The surface this minibinder covered is a mostly helical patch on an HTH gntR-type domain-containing protein from Kosmotoga, where hydrophobic side chains lie among basic ones beside a short loop.

Target sequence: MIIISSTNPDPFYKQIKDQIKREIISGRLKPNTRLPSVRALAKELNVSVITTKRAYADLEKEGLITTHQGQGTYVAEVNTELLKEQKLKELQQEIIKLMEIARELSIDPEEVIQIVKKWGGKK

Starting binder, 64 residues: GPLSREERASRAYDKARRIVEAKLGRRLSPHENDRLIDMLLRAHEANENFDEDDGVRTAKEFLA

The binder faced the patch mainly with its first two helices. Every structure and outcome below was computed rather than measured, so real binding may differ. Mutations always refer to the binder, and each step was made on the working design, meaning the best one up to that point.

## Step 1: R27K/L41E/N49D

L41, in helix 2, lay against target I50 and R54, while loop residues R27 and N49 had no lasting contact. The variant was predicted to perform worse than the starting design, and it could not be placed reliably on the target. A carboxylate beside I50 is a plausible cause, although the loop changes were not tested separately.

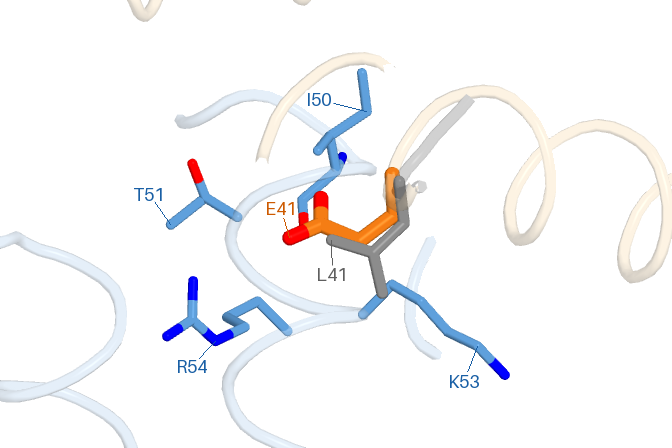
L41E near target I50, T51, K53 and R54, overlaid on the earlier pose, with the old side chain gray, the new one orange and target residues blue. Here and below, any dashes link polar atoms that lie close in one sampled model; the description keeps to bonds found in a majority of the models.

## Step 2: A9G/D38Y/F50L

A9, in helix 1, grazed target S48 and I50. D38 formed a salt bridge with target K53, and the binder's loop residue F50 rested on target I50. Computationally, the variant bound less well than the starting design, with no dependable pose. Glycine may have loosened the helix, while the other mutations removed a charge and shrank a hydrophobic side chain.

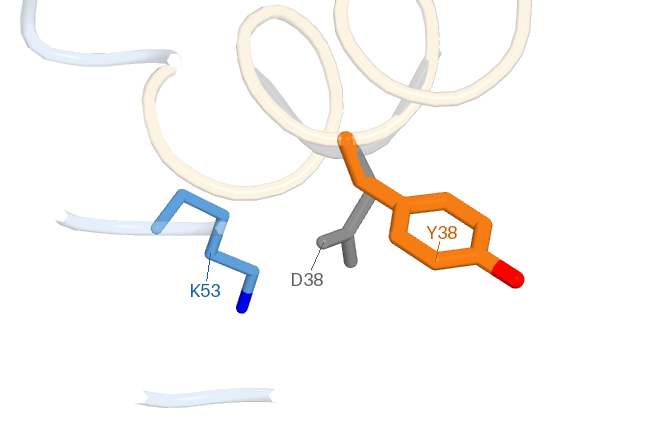
D38Y beside target K53, overlaid on the earlier pose.

## Step 3: S4T/S10K/H31A

Loop residue S4 had no regular contact, S10 in helix 1 brushed target S48, and H31 in helix 2 hydrogen-bonded to target Q69. This was probably a much better binder, according to the prediction, and it became the working design.

K10 hydrogen-bonded to target N46 and lay along V47 and S48, whereas T4 stayed uninvolved and A31 only skimmed Q69. Lysine looks like the main contributor, since its long chain can cover the loop while its amine reaches a polar partner, but it was not tested alone.

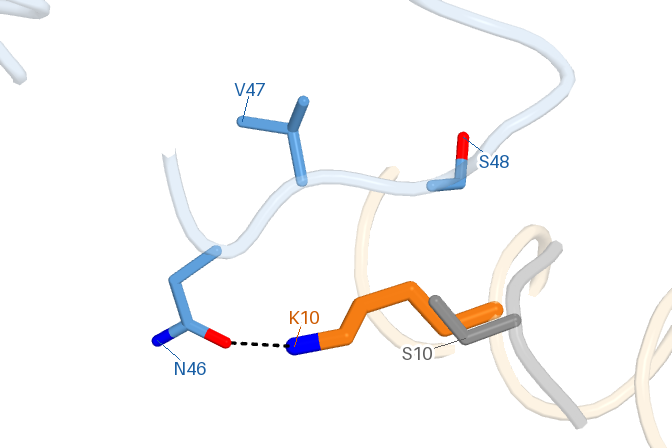
S10K with target N46, V47 and S48.

## Step 4: A9H/D34Y/L41F

A9 sat lightly against target S48 and I50, D34 in helix 2 had no steady partner, and L41 now touched I50, K53 and R54. Compared with the working design, these mutations were predicted to reduce affinity.

The binder also adopted a different pose. H9 met target K43 and E44, F41 met R39, A40 and K43, and Y34 lay against I2, L29, L35 and P36 while hydrogen-bonding to E23. The bulky rings may have fitted the original site poorly.

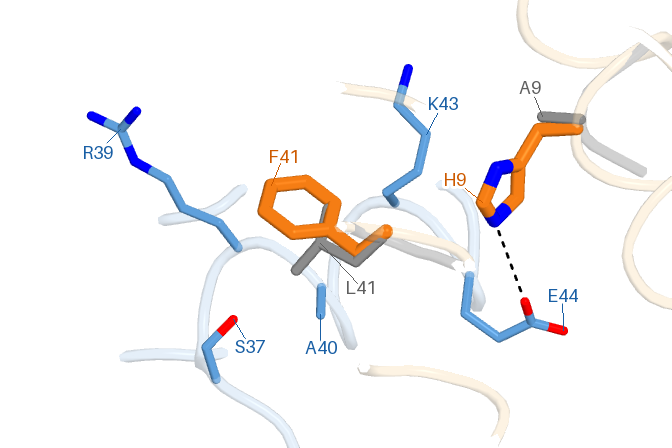
L41F and A9H with target S37, R39, A40, K43 and E44, the old binder overlaid on the new pose.

## Step 5: E6A/K10E/E45P

E6, in helix 1, touched target F12 and V47 and hydrogen-bonded to T51 and the S48 backbone. K10 held the target's N46 to S48 loop, and E45 paired with target R54. In the model, the variant performed far worse than the working design and found no convincing pose. Alanine cannot make those side-chain hydrogen bonds, glutamate reverses the lysine's charge, and proline can disrupt helix 2, so any could have contributed.

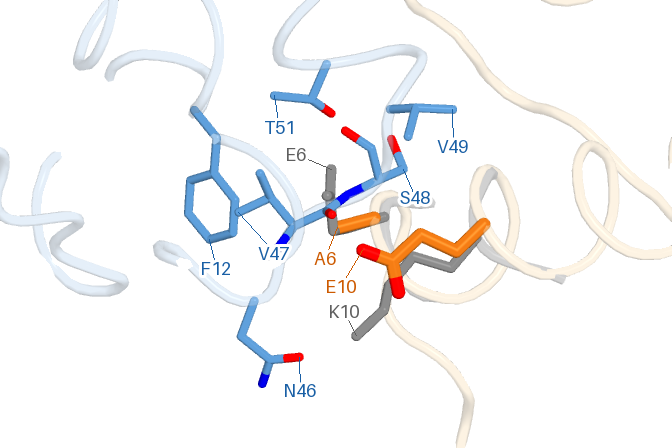
E6A and K10E near target F12, N46, V47, S48, V49 and T51, overlaid on the earlier pose.

## Step 6: K10L/Y13V/L41S

K10 bonded to target N46, Y13 in helix 1 covered V49, and L41 lay across I50, K53 and R54. Computed binding was much poorer than for the working design, and the placement was uncertain. Losing the lysine's amine while shortening two packing side chains probably weakened both helices' hold.

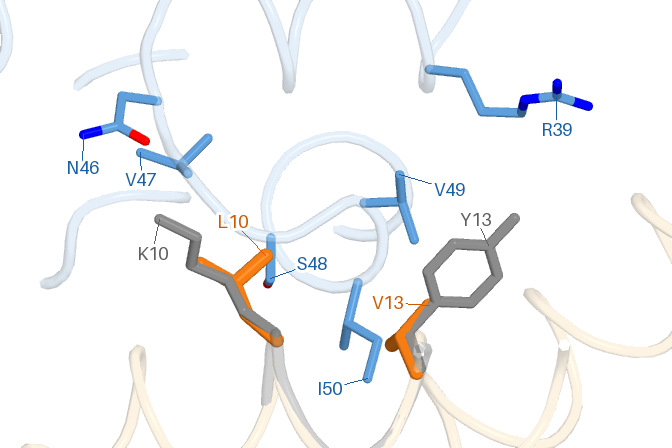
K10L and Y13V near target R39 and N46 through I50, overlaid on the earlier pose.

## Step 7: A9Q/L41V

A9 made only glancing contact with target S48 and I50, while L41 leaned on I50, K53 and R54. The prediction marked this as probably a much worse binder than the working design.

Yet Q9 hydrogen-bonded to target S48 and T51, and V41 kept leucine's partners. Binder H44 and E45 gained contacts with target R54, while N33 left R39. The contacts do not explain so large a drop, though valine's shorter reach and weaker helix preference may matter.

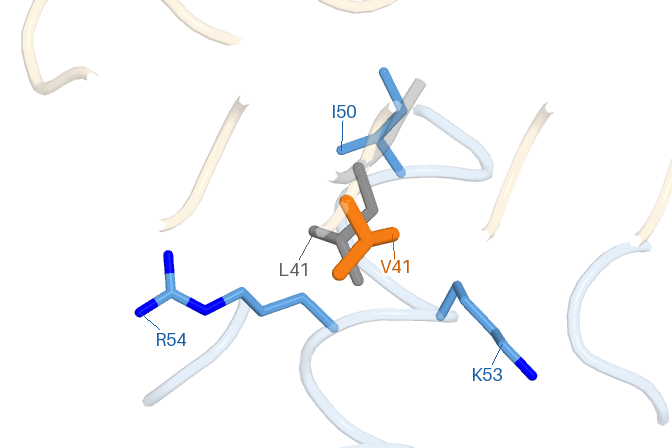
L41V with target I50, K53 and R54.

## Step 8: A9L/Y13F

A9 lay at the edge of target S48 and I50, and Y13 rested on V49. The pair was predicted to reduce affinity sharply relative to the working design, and no trustworthy pose emerged. A branched, nonpolar residue may fit badly beside target S48, or the tyrosine hydroxyl may have mattered.

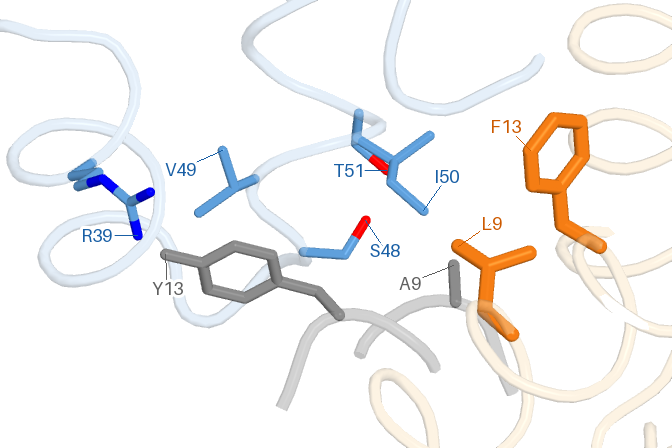
A9L and Y13F with target R39, S48, V49, I50 and T51.

## Step 9: E6D/A9V/D34E

E6 bonded to target T51 and the S48 backbone, A9 brushed S48 and I50, and D34 lacked a consistent partner. The variant was expected to perform far worse than the working design, and its position on the target was unresolved. Both acidic swaps kept their charge, which casts some suspicion on valine, branched close to the backbone and unable to hydrogen-bond through its side chain.

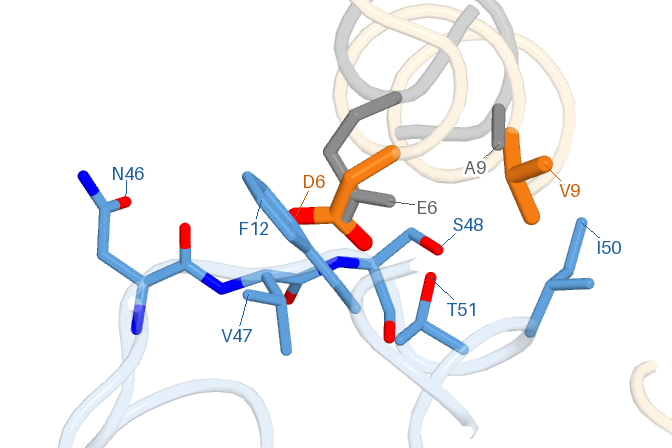
E6D and A9V near target F12, N46, V47, S48, I50 and T51, overlaid on the earlier pose.

## Step 10: I37L/E45L

In helix 2, I37 nestled against target V49 and K53, and E45 formed a salt bridge with R54. Computationally, the variant bound less favorably than the working design.

L37 kept only target V49, and L45 lay against R54. Binder Y13 gained target I50, but L41 lost it and N33 lost R39. Leucine's different branching at 37 may have unsettled the neighboring packing.

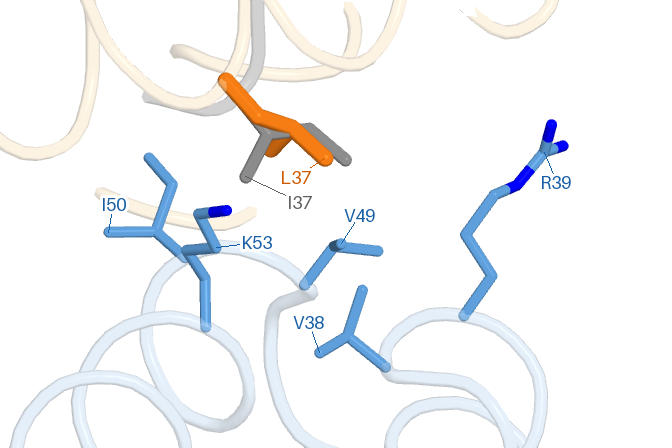
I37L with target V38, R39, V49, I50 and K53.

## Step 11: K10D/K23R/A31H

K10 engaged target N46, V47 and S48, K23 in helix 1 had no stable contact, and A31 skimmed Q69. By prediction, this was probably a much weaker binder than the working design.

D10 merely grazed target S48, and neither R23 nor H31 found a steady partner. Binder E6 lost target V47 and leaned on T51, N33 left R39, and R17 came near that like charge. Aspartate seems too short to span the loop, which supports a role for K10.

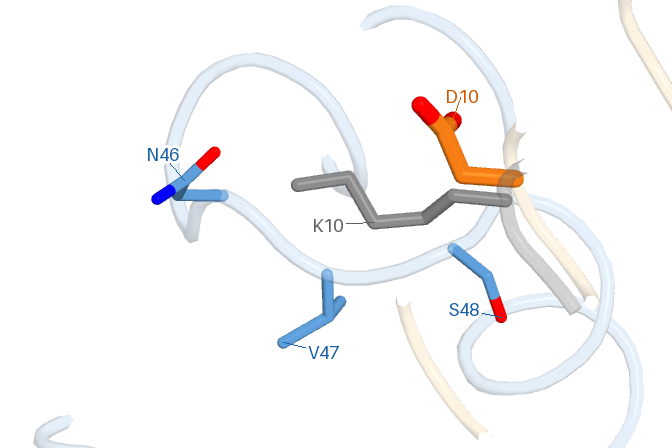
K10D with target N46, V47 and S48.

## Step 12: N33H/L41N

N33, in helix 2, touched target R39, and L41 covered I50, K53 and R54. These mutations were predicted to cut affinity greatly compared with the working design, leaving no reliable pose. Polar asparagine is probably a poor partner for target I50, although H33 may share the blame.

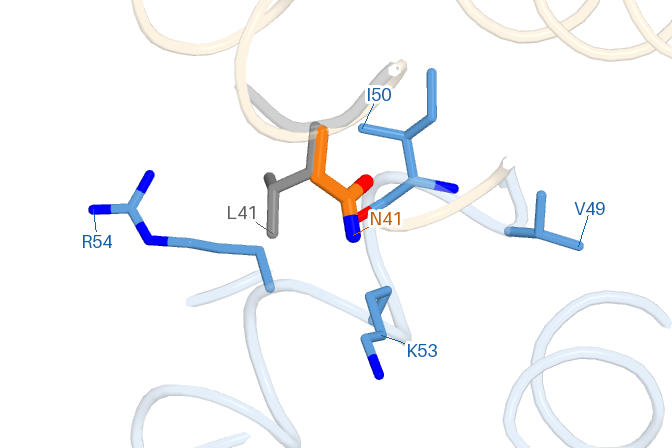
L41N near target V49, I50, K53 and R54, overlaid on the earlier pose.

## Step 13: A9Q/N33D/H44D

A9 was in slight contact with target S48 and I50, N33 lay against R39, and H44 in helix 2 rested on I50. The variant was predicted to perform better than the working design and replaced it.

Q9 hydrogen-bonded to target S48 and T51 and touched I50, D33 formed a salt bridge with R39, and D44 stayed against I50. Binder Y13 gained a hydrogen bond to target R39, with R17 again near that like charge, while D38 traded its K53 salt bridge for packing.

Added negative charge probably suited this basic surface. A9Q had also appeared in step 7, so that decline may have come from L41V or from the combination.

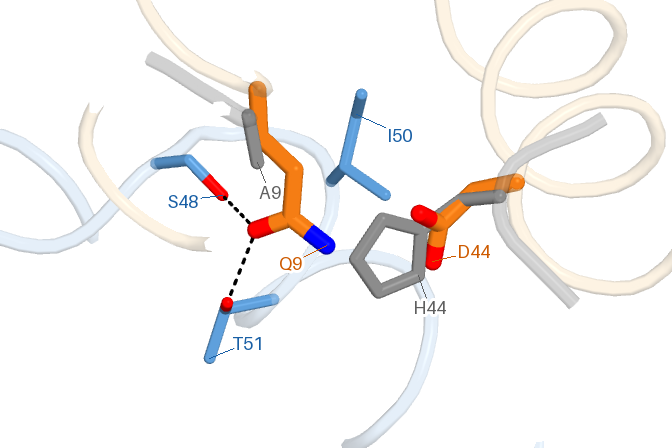
A9Q and H44D with target S48, I50 and T51.

## Step 14: D33W/I37L/L41V

D33 paired with target R39, I37 touched V49 and K53, and L41 touched I50, K53 and R54. Modelled binding fell far below that of the working design, with no credible pose. The variant gave up a salt bridge and repeated two mutations from earlier declines, consistent with helix 2 needing a close fit.

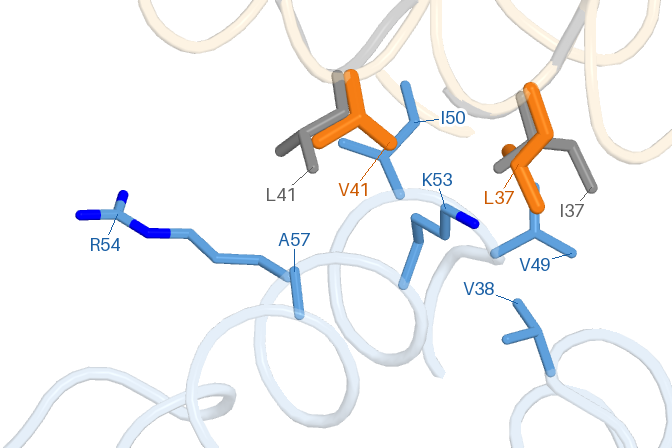
L41V and I37L near target V38, V49, I50, K53, R54 and A57, overlaid on the earlier pose.

## Step 15: E6D/E45M

E6 touched target F12 and bonded to T51 and the S48 backbone, while E45 by now scarcely reached R54. The prediction indicated a probably better binder, which became the working design.

D6 kept target F12 and the backbone bond, gained V47 and lost T51. M45 lay along target R54, where a flexible nonpolar chain may suit the arginine's hydrocarbon stem. Neither mutation was isolated, but E6D was tolerated here, pointing to A9V or D34E as the likelier problem in step 9.

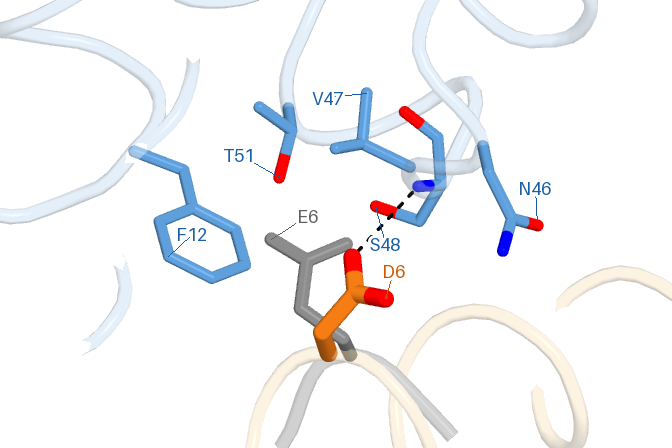
E6D with target F12, N46, V47, S48 and T51.

## Step 16: D33N/I37R/F50Y

D33 was bridged to target R39, I37 sat against V49 and K53, and binder F50 touched target I50. Relative to the working design, affinity was predicted to drop steeply, and the binder could not be positioned with confidence. Earlier working designs had carried N33, so arginine at a hydrophobic site beside target K53 is a stronger suspect, though F50Y cannot be excluded.

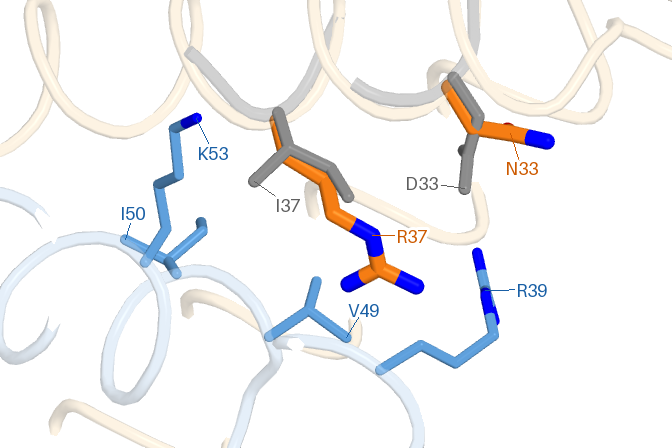
I37R and D33N near target R39, V49, I50 and K53, overlaid on the earlier pose.

## Step 17: R18A/T58V

Neither R18 in helix 1 nor T58 in helix 3 had a persistent target contact. The variant was predicted to perform on par with the working design, which was retained. A18 and V58 also stayed clear of the target, which probably explains the indifference.

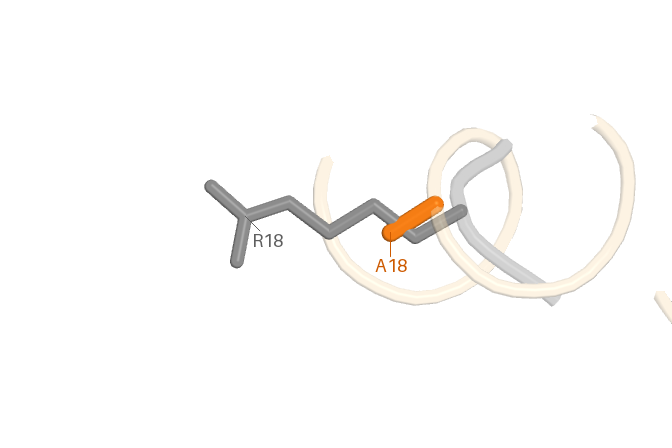
R18A, with no target residue close enough to be drawn.

## The final design and what the target wants

The best design came from step 15 and carried S4T/E6D/A9Q/S10K/H31A/N33D/H44D/E45M. It was predicted to bind far better than the start, with a confidently modelled interface.

Final sequence: GPLTRDERQKRAYDKARRIVEAKLGRRLSPAEDDRLIDMLLRADMANENFDEDDGVRTAKEFLA

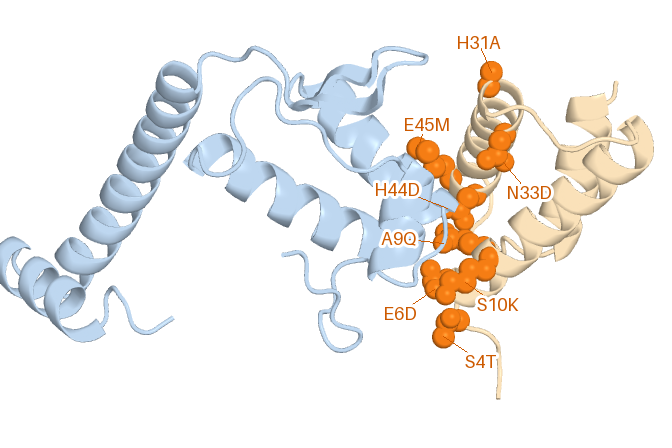
The final complex, with the target pale blue, the binder pale orange and side chains that differ from the start as orange spheres.

The predictions favor a hydrophobic center over target V49 and I50, built from binder Y13, I37, L40, L41 and F50. Shape appears to matter, since every variant replacing I37 or L41 fared worse, although always with other mutations present.

Along the target's loop, they favor polar side chains of suitable reach: an acid at binder position 6 for the S48 backbone, glutamine at 9 for S48 and T51, and lysine at 10 for N46. Facing the basic residues, the final model placed D33 against target R39, D34 and D38 against K53, and nonpolar M45 along R54.

The predictions argue against branched hydrophobic residues at binder position 9, acids at 10, positive charge at 37, and smaller, polar or aromatic replacements at 41.